User: Which surface of the Burkholderia type III secretion protein HrpB1/HrpK does this antibody Fv cover?

Target: MMELLTELPADAPAMAQAIIEHIEANELDEAEALLARMHDVYPETREVHVFAVTIALVRGRPHEAWQIVNGLPDDRAPELKAICLKVLDDPSWHGYATAHEDSTDPYVRLAMRRLLERD

Starting Fv: VH: EVQLVESGGGLVQPGGSLRLSCAASGFTLSLSIVHWVRQAPGKGLEWVAYIYVREGNTDYADSVKGRFTISADTSKNTAYLQMNSLRAEDTAVYYCARTFQFRWLFPFNGNIYWGQGTLVTVSS VL: DIQMTQSPSSLSASVGDRVTITCRASQDIGYLLAWYQQKPGKAPKLLIYSTDKLASGVPSRFSGSGSGTDFTLTISSLQPEDFATYYCQQEDFTPWTFGQGTKVEIK

A model of the two together, with the target as the first chain:
């Protein structure tokens, strides 16, 4: 799904980067507004959940973050599901992480290795 | 404009102490991993320590464990490196660097910021 | 800790040459590999992040490639301002580790 953002017209990567910069500045209302606009201008980006999940996690609302992804098919966004479950202290996160630590998707593989890091 | 500015370097005798500051502007440190990286004269880059500012998790290079302490004060948007029991081999330019703590979820994010460095000289 | 080994440690090249620098990780680090340029008395300057993504303001003659354990920085046509030391760096969960550097000198 992250590769989708790099294949869109040049202003979609710029919008995605601007959303992240708002999150980095703890400007979460602005991040949500820009995310909604990106979804309106590029409707295919509605399949990208990492921004909404990250915003909810930063707000300290991990149950809301989980609700964004828990209804997706098991092979969709396993890294976001694992992160949400780990923040919720739900031990099933480990099952997601170990099932996908050797994923052919480099973003999923890195995310799962990060979650499993013992330190 | 995004900026990291190190300060607090100087000349200090072996066994002495020094506190380095890394002041951030143009973004908030609260969602950052702050790193200290040093470079001895004529040498390469050596990682020293990091802190996850929000969670408080830290780690240190073996060469500085027990002598250096990394910390952050989000109300001042500043990270610190407290250096105690300094040795001649700690002589280096010290850089702070910062990444977004969730950067691994956003591989297109190239917001990896470095300061200009501050020189620490440990000499009798 | 992940060991990063750069090759070569130094090279001499002429303006216009194609320059290739390699970096090998001691274990699979995925794609979180950065390249920096450093000139004497200056902080490292980010050139490439996430293996192949060009940092803002960096000329397109710089490119990165690789995966897993083997990574490459390429300068397609060396310019006078490119004579510097280059470092690779992994950004894994483990502490940051850097290659030992590659000094690119004028021939």
């Amino acid at each position: 799904m992250m590769e989708l953002l790099t294949e869109l017209p040049a202003d979609a990567p710029a919008m995605a980067q601007a959303i992240i910069e708002h999150i980095e500045a703890n400007e979460l209302d602005e991040a949500e507004a820009l995310l909604a606009r990106m979804h309106d201008v590029y409707p295919e980006t509605r399949e990208v959940h990492v921004f909404a999940v990250t915003i909810a996690l930063v707000r300290g609302r991990p149950h809301e973050a989980w609700q964004i992804v828990n209804g997706l098919p098991d092979d969709r966004a396993p890294e976001l599901k694992a992160i949400c479950l780990k923040v919720l202290d739900d031990p099933s996160w480990h099952g997601y992480a170990t099932a996908h630590e050797d994923s052919t998707d480099p973003y999923v593989r890195l995310a799962m290795r990060r979650l499993l890091e013992r330190d | 404009e995004v900026q990291l500015v190190e300060s607090g370097g100087g000349l200090v005798q072996p066994g002495g102490s020094l506190r380095l500051s890394c002041a951030a502007s143009g973004f908030t440190l609260s969602l950052s991993i702050v790193h200290w990286v040093r470079q001895a004269p004529g040498k390469g880059l050596e990682w020293v320590a990091y802190i996850y500012v929000r969670e408080g998790n830290t780690d240190y290079a073996d060469s500085v464990k027990g002598r250096f302490t990394i910390s952050a004060d989000t109300s001042k948007n500043t990270a610190y490196l407290q250096m105690n029991s300094l040795r001649a081999e700690d002589t280096a330019v010290y850089y702070c660097a910062r990444t977004f703590q969730f950067r691994w979820l956003f591989p297109f994010n190239g917001n990896i910021y470095w300061g200009q460095g501050t020189l620490v000289t440990v000499s009798s | 800790d992940i060991q990063m080994t750069q090759s070569p440690s130094s090279l001499s090249a002429s303006v216009g040459d194609r320059v290739t620098i390699t970096c090998r990780a001691s274990q699979d680090i995925g794609y979180l590999l950065a390249w920096y340029q450093q000139k004497p008395g200056k902080a490292p300057k980010l050139l490439i992040y996430s293996t192949d993504k060009l940092a803002s303001g960096v000329p397109s003659r710089f490119s990165g490639s690789g995966s897993g354990t083997d990574f490459t920085l390429t300068i397609s046509s060396l310019q006078p301002e490119d004579f510097a030391t280059y470092y690779c760096q992994q950004e894994d969960f483990t502490p940051w580790t850097f290659g030992q550097g590659t000094k690119v000198e004028i021939k």

Reply: It covers a mostly helical surface, with hydrophobic residues such as I20, F51, I83 and L110 alongside charged ones such as E24 and R114. All structures and outcomes here are computed predictions, untested by experiment. Binder residues carry VH or VL and are numbered sequentially along each chain; unlabelled residues are the target's.

User: VH L31 touches I23 and V58, VH R54 hydrogen-bonds to the V58 backbone, and VL L32 touches L110. Is VH L31A/R54S with VL L32I tolerated without loss of affinity?

Reply: No, predicted affinity falls. VL I32 still meets L110, but both shortened VH side chains lose their contacts, which may explain the drop.

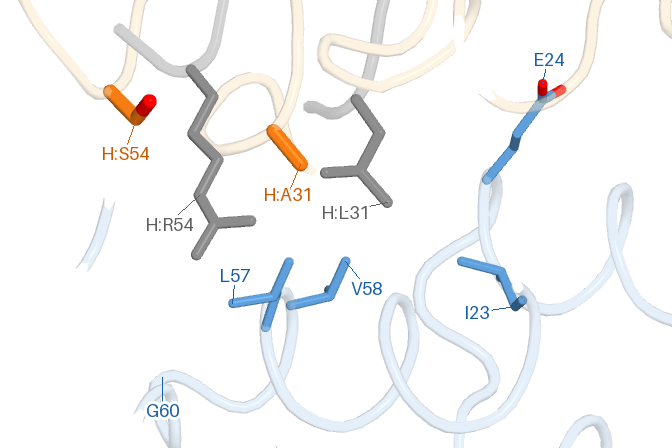
VH L31A/R54S near I23 and V58, with old side chains gray, new ones orange and target residues blue. Each close-up shows one of several predicted models, with close polar atoms joined by dashes; the text goes by what most predictions agree on, which may be fewer bonds.

User: VH P107 touches M2 and Y107, while VH N109 touches I20 and hydrogen-bonds to E24. What does VH R54Y/P107W/N109K do to binding?

Reply: It greatly weakens predicted binding. The Fv cannot be placed reliably, so no contacts explain the loss.

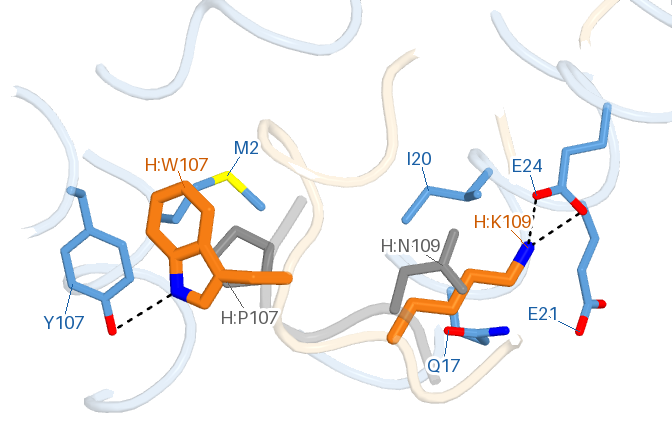
VH P107W/N109K near M2, E24 and Y107.

User: Does VL L32F alone, at the L110 contact, tend to improve or spoil binding?

Reply: Neither, in the prediction. The ring rests on L110, apparently doing the leucine's job. The starting Fv remains the working design.

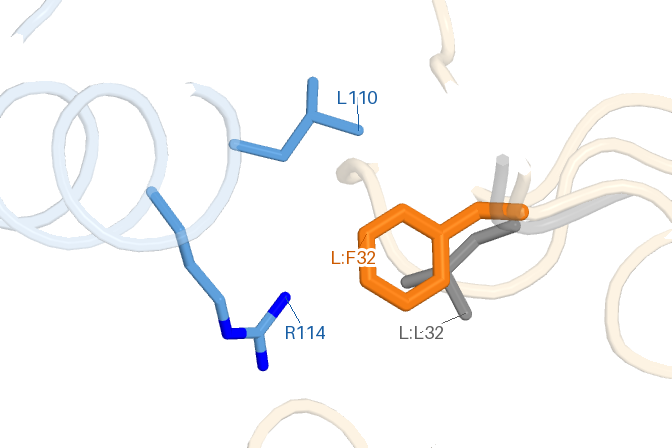
VL L32F beside L110 and R114.

User: VL G30 has no lasting contact, and the VL T94 backbone hydrogen-bonds to E117. Is VL G30I/T94S tolerated?

Reply: Yes, predicted affinity even improves, and this becomes the working design. VL I30 lies against P106, R109 and L110, while VL S94 only grazes E117. The added hydrophobic contact plausibly helps, though neither mutation is tested alone.

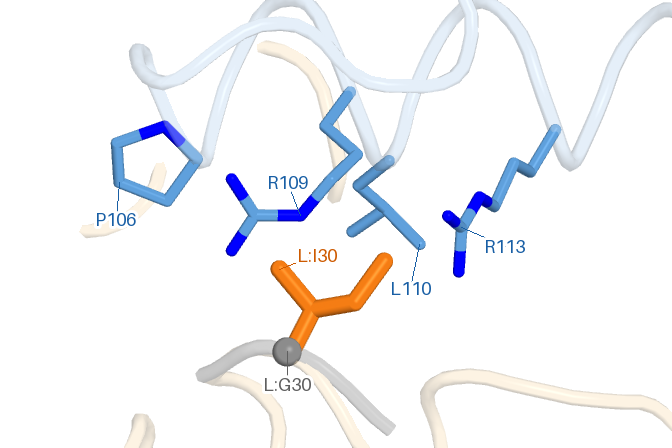
VL G30I beside P106, R109 and L110.

User: VH F106 sits among I20, V50, F51 and T54. What does VH F106I do?

Reply: It sharply weakens modelled binding. Isoleucine keeps I20 and F51 but loses V50 and T54, suggesting that it takes the broad ring to span this patch.

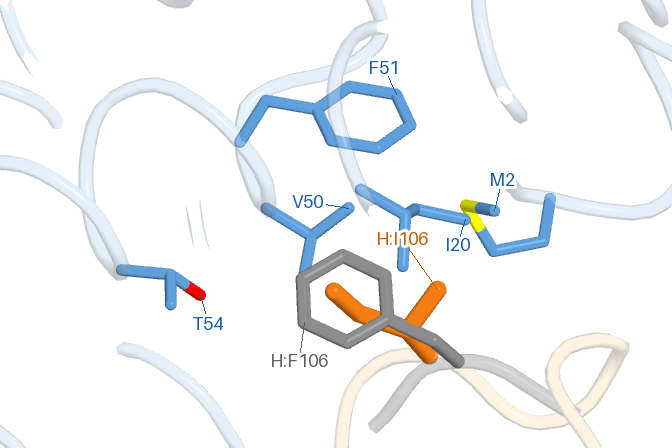
VH F106I among I20, V50, F51 and T54.

User: VH W104 touches I83, L110, A111 and R114, VH P107 touches Y107, and VH N109 still bonds to E24. Does VH W104V/P107I/N109W improve or spoil binding?

Reply: It is predicted to spoil it badly. VH V104 loses I83, while VH I107 keeps Y107. VH W109 gives up E24 and spreads from M2 to I20, and neighbouring VH F108 loses Q17, I20 and F51. The new contacts may come at the expense of better ones.

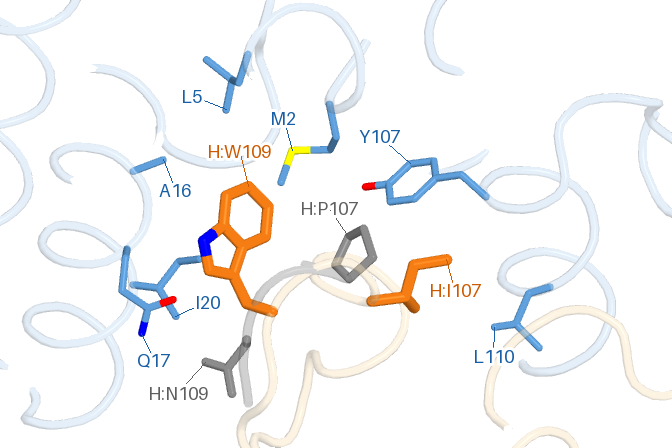
VH P107I/N109W near Q17, I20 and Y107.

User: VH F100 rests on I20, I23 and E24. Is VH F100K tolerated?

Reply: No, much predicted affinity is lost. Lysine forms a salt bridge with E24 but leaves both isoleucines, and the charge pair seems a poor substitute for that hydrophobic packing.

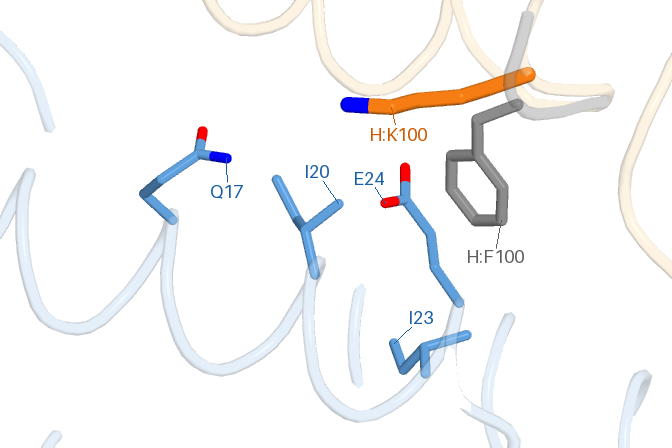
VH F100K beside I20, I23 and E24.

User: VH L105 touches V50 and I83. VL L32 and VL D92 touch L110, and the latter's backbone bonds to R114. What does VH L105K with VL L32D/D92Y do?

Reply: It greatly weakens computed binding. The Fv shifts, VH K105 trades V50 for E79 and L80, VL D32 pairs with R114, and VL Y92 loses the backbone bond. Placing charges against hydrophobic surface may be the cost.

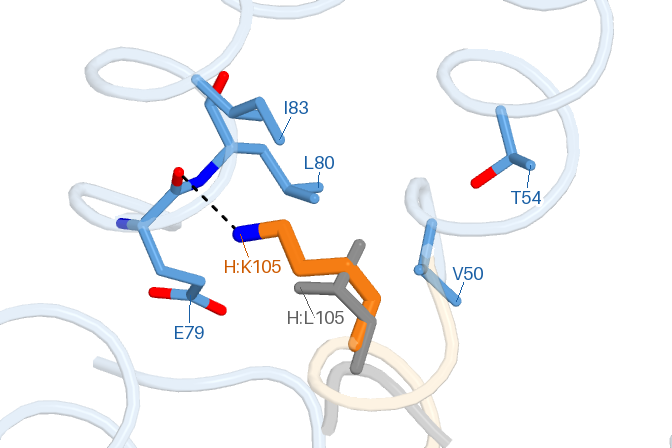
VH L105K near V50, E79, L80 and I83.

User: VH P107 meets Y107, VL I30 covers P106, R109 and L110, and VL S94 grazes E117. Does VH P107L with VL I30L/S94R help or hurt?

Reply: It hurts predicted binding severely. VH L107 adds M2 and E3, but the Fv shifts and VL L30 keeps only L110. VL R94 pairs with E117 yet approaches R114 and R118, which may repel it.

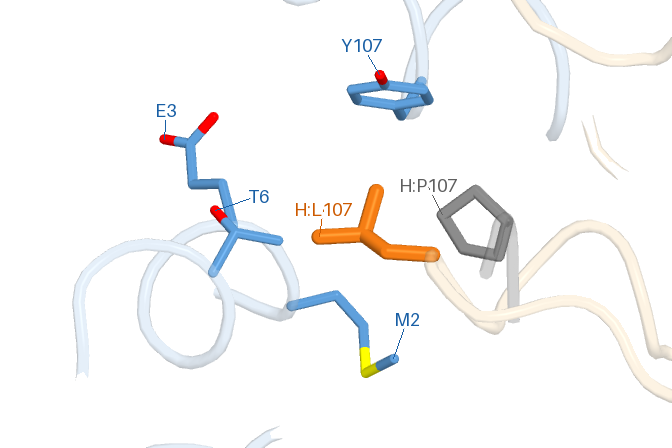
VH P107L near M2, E3 and Y107.

User: Is VH R54K/N109F tolerated, given the existing hydrogen bonds to V58 and E24?

Reply: Yes, with predicted affinity about unchanged, so the working design stays. VH K54 hardly reaches the target, while VH F109 covers M2, L5, A16, Q17 and I20, perhaps offsetting the lost bonds.

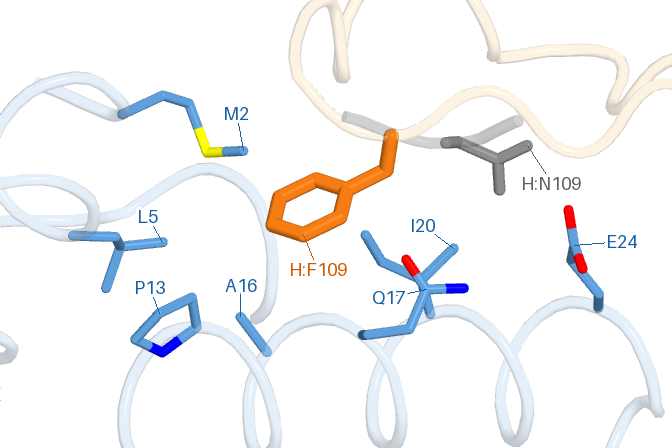
VH N109F near M2, L5, A16 and I20.

User: VH F108 contacts M2, A16, Q17, I20 and F51. What does VH R54Q/F108Y with VL D92G do, also changing residues that touch V58 and L110?

Reply: Nothing notable; modelled binding holds steady and the mutations are not kept. VH Q54 loses contact, VH Y108 touches L5, A16 and I20, and VL G92 retains the backbone bond to R114. The VH R54 and VL D92 side chains appear dispensable here.

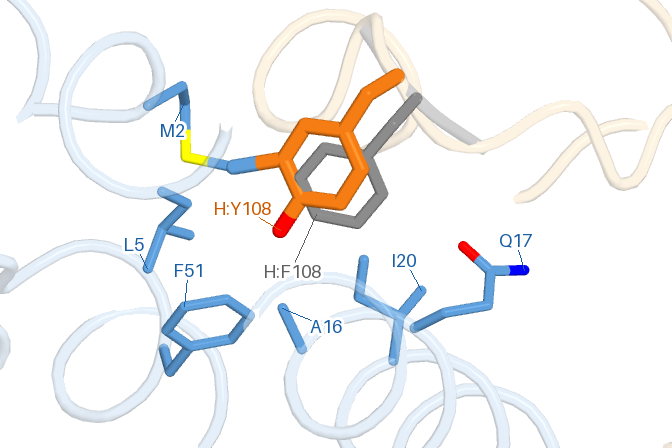
VH F108Y near L5, A16, I20 and F51.

User: VH N57 has no stable contact, VH F102 touches T54, and VL L32 touches L110. Does VH N57S/F102Y with VL L32A improve or spoil binding?

Reply: It improves predicted binding and becomes the working design. VH S57 hydrogen-bonds to R118, VH Y102 adds L57, V58 and I83, and VL A32 only brushes L110. Wider packing or the new bond could be responsible, but their effects are not separated.

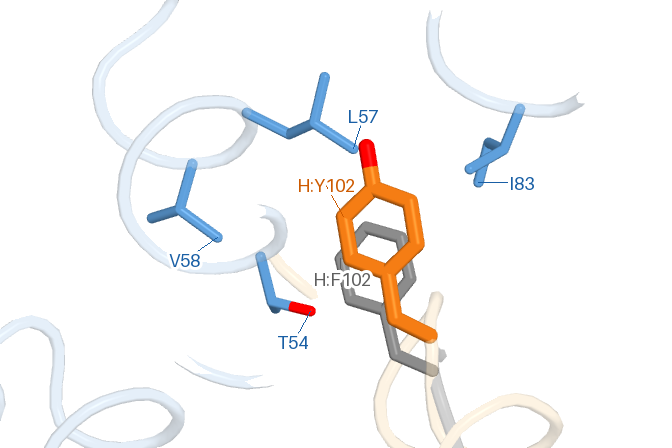
VH F102Y beside T54, L57, V58 and I83.

User: VH W104 now sits against I83, A111, R114 and L115. Is VH W104F tolerated?

Reply: Yes, computed affinity even rises, and the mutation is carried forward. Phenylalanine keeps the same partners, and the VH L105 backbone gains a hydrogen bond to Y107. The smaller ring may let the loop settle better.

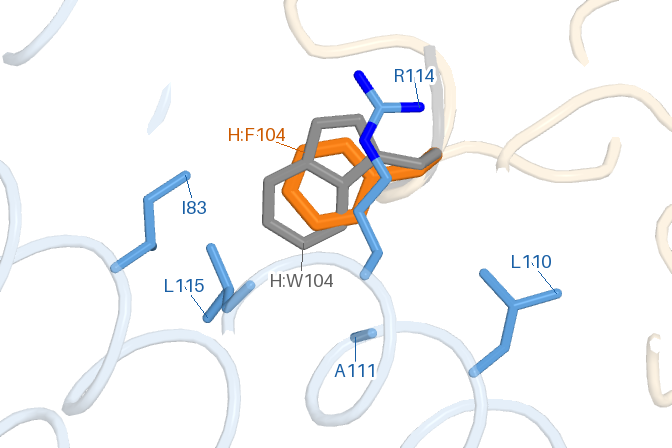
VH W104F among I83, A111, R114 and L115.

User: VH R54 bonds to the L57 and V58 backbones, VH F100 touches I23, E24 and T54, and VH N111 skims Q17, E21 and E24. What does VH R54S/F100R/N111Y do?

Reply: It greatly weakens predicted binding. VH S54 and VH Y111 make no lasting contact, and VH R100 has only a salt bridge to E24. As with lysine, losing the ring probably contributes.

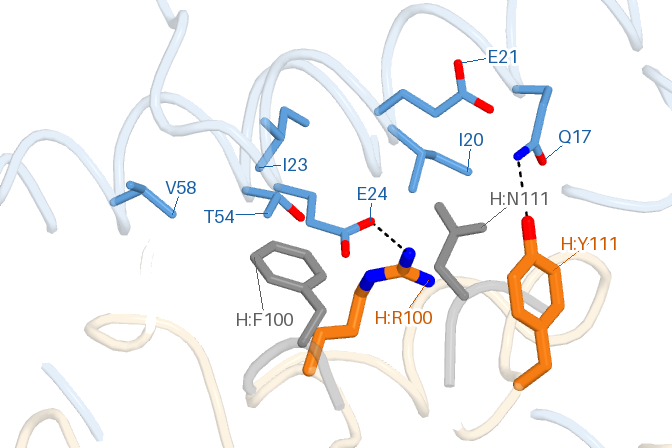
VH F100R/N111Y near E21, I23, E24 and T54.

User: Neither VH G26 nor VH Y50 consistently touches the target. Does VH G26A/Y50H help or hurt?

Reply: It seems to do neither in the prediction, and is not kept. Both positions still lack steady contact, which likely explains it.

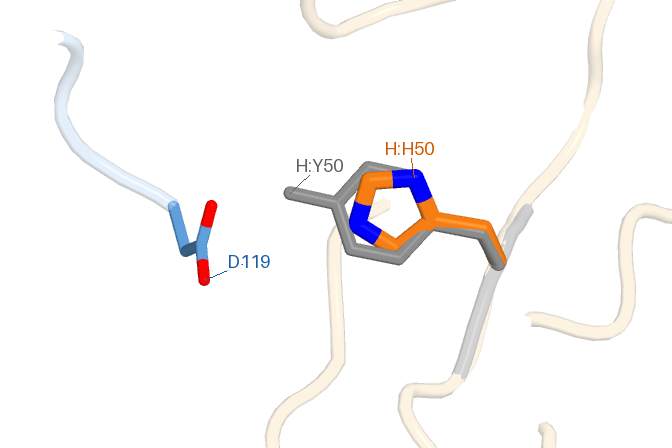
VH Y50H with the target's D119.

User: VH F104 contacts I83, A111, R114 and L115, while VL D92 touches L110 and now forms a salt bridge with R114. Is VH F104P with VL D92L tolerated?

Reply: No, predicted affinity drops steeply. VH P104 reaches only R114, and VL L92 loses the salt bridge. Vacating the hydrophobic pocket is a likely cause, though not an isolated one.

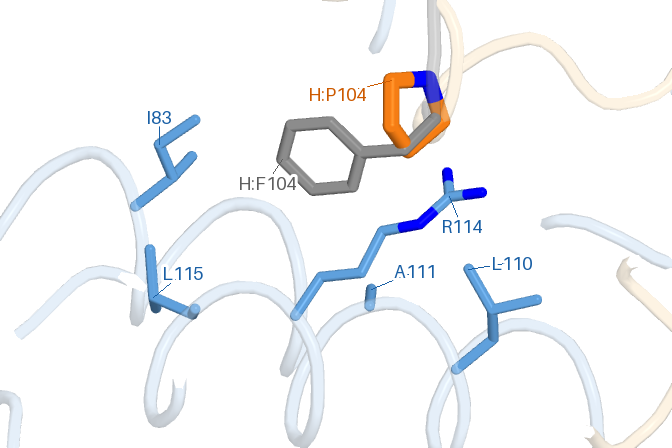
VH F104P near I83, A111, R114 and L115.

User: Starting from those same contacts, what does VH F104D with VL D92E do?

Reply: It weakens expected binding greatly. VH D104 pairs with R114 but abandons I83, A111 and L115, while VL E92 lacks the earlier salt bridge. Again, charge seems unable to replace packing.

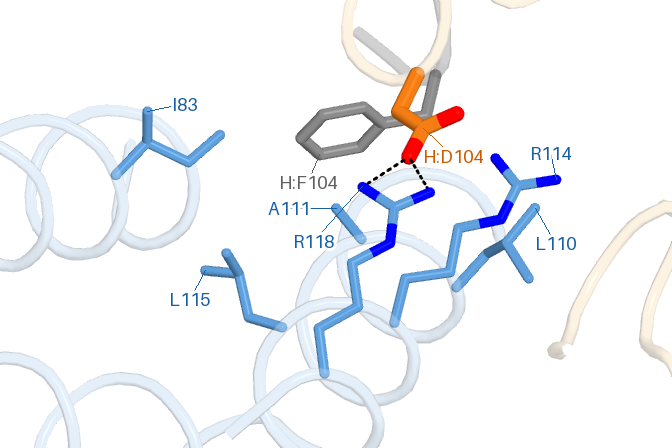
VH F104D near I83, R114 and L115.

User: Which design is best overall?

Reply: The one carrying VH N57S/F102Y/W104F and VL G30I/L32A/T94S. It is predicted to bind far better than the starting Fv, with a confidently modelled interface.

Final Fv: VH: EVQLVESGGGLVQPGGSLRLSCAASGFTLSLSIVHWVRQAPGKGLEWVAYIYVREGSTDYADSVKGRFTISADTSKNTAYLQMNSLRAEDTAVYYCARTFQYRFLFPFNGNIYWGQGTLVTVSS VL: DIQMTQSPSSLSASVGDRVTITCRASQDIIYALAWYQQKPGKAPKLLIYSTDKLASGVPSRFSGSGSGTDFTLTISSLQPEDFATYYCQQEDFSPWTFGQGTKVEIK

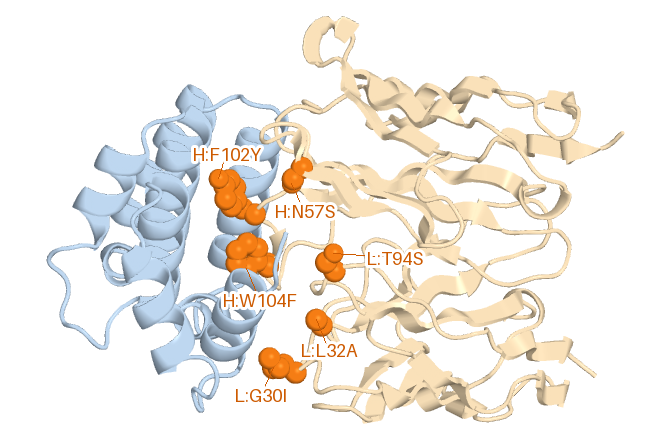
The final complex, with the target pale blue, the binder pale orange and side chains that differ from the start as orange spheres.

User: What does this target want from a binder?

Reply: The predictions favor an aromatic CDR-H3 spread over the hydrophobic faces of the helices. Single mutations give the clearest support to VH F100 on I23 and E24, VH F106 on I20, V50, F51 and T54, and phenylalanine over tryptophan at VH 104, against I83, A111 and L115. VH L105 and VH F108 extend this hydrophobic surface. VH Y102 and VL I30 add packing, though each is favored only as part of a combination. Polar contacts accompany the core, including VH R98 with E24 and VL D28 with R113.

The predictions disfavor replacing the rings at VH 100, 104 or 106 with aliphatic or charged side chains where tried, even when a salt bridge forms. They also suggest keeping VH P107 and an uncharged VH 105, although both are changed only alongside other mutations. VH R54 and VL L32 appear to leave more room for variation.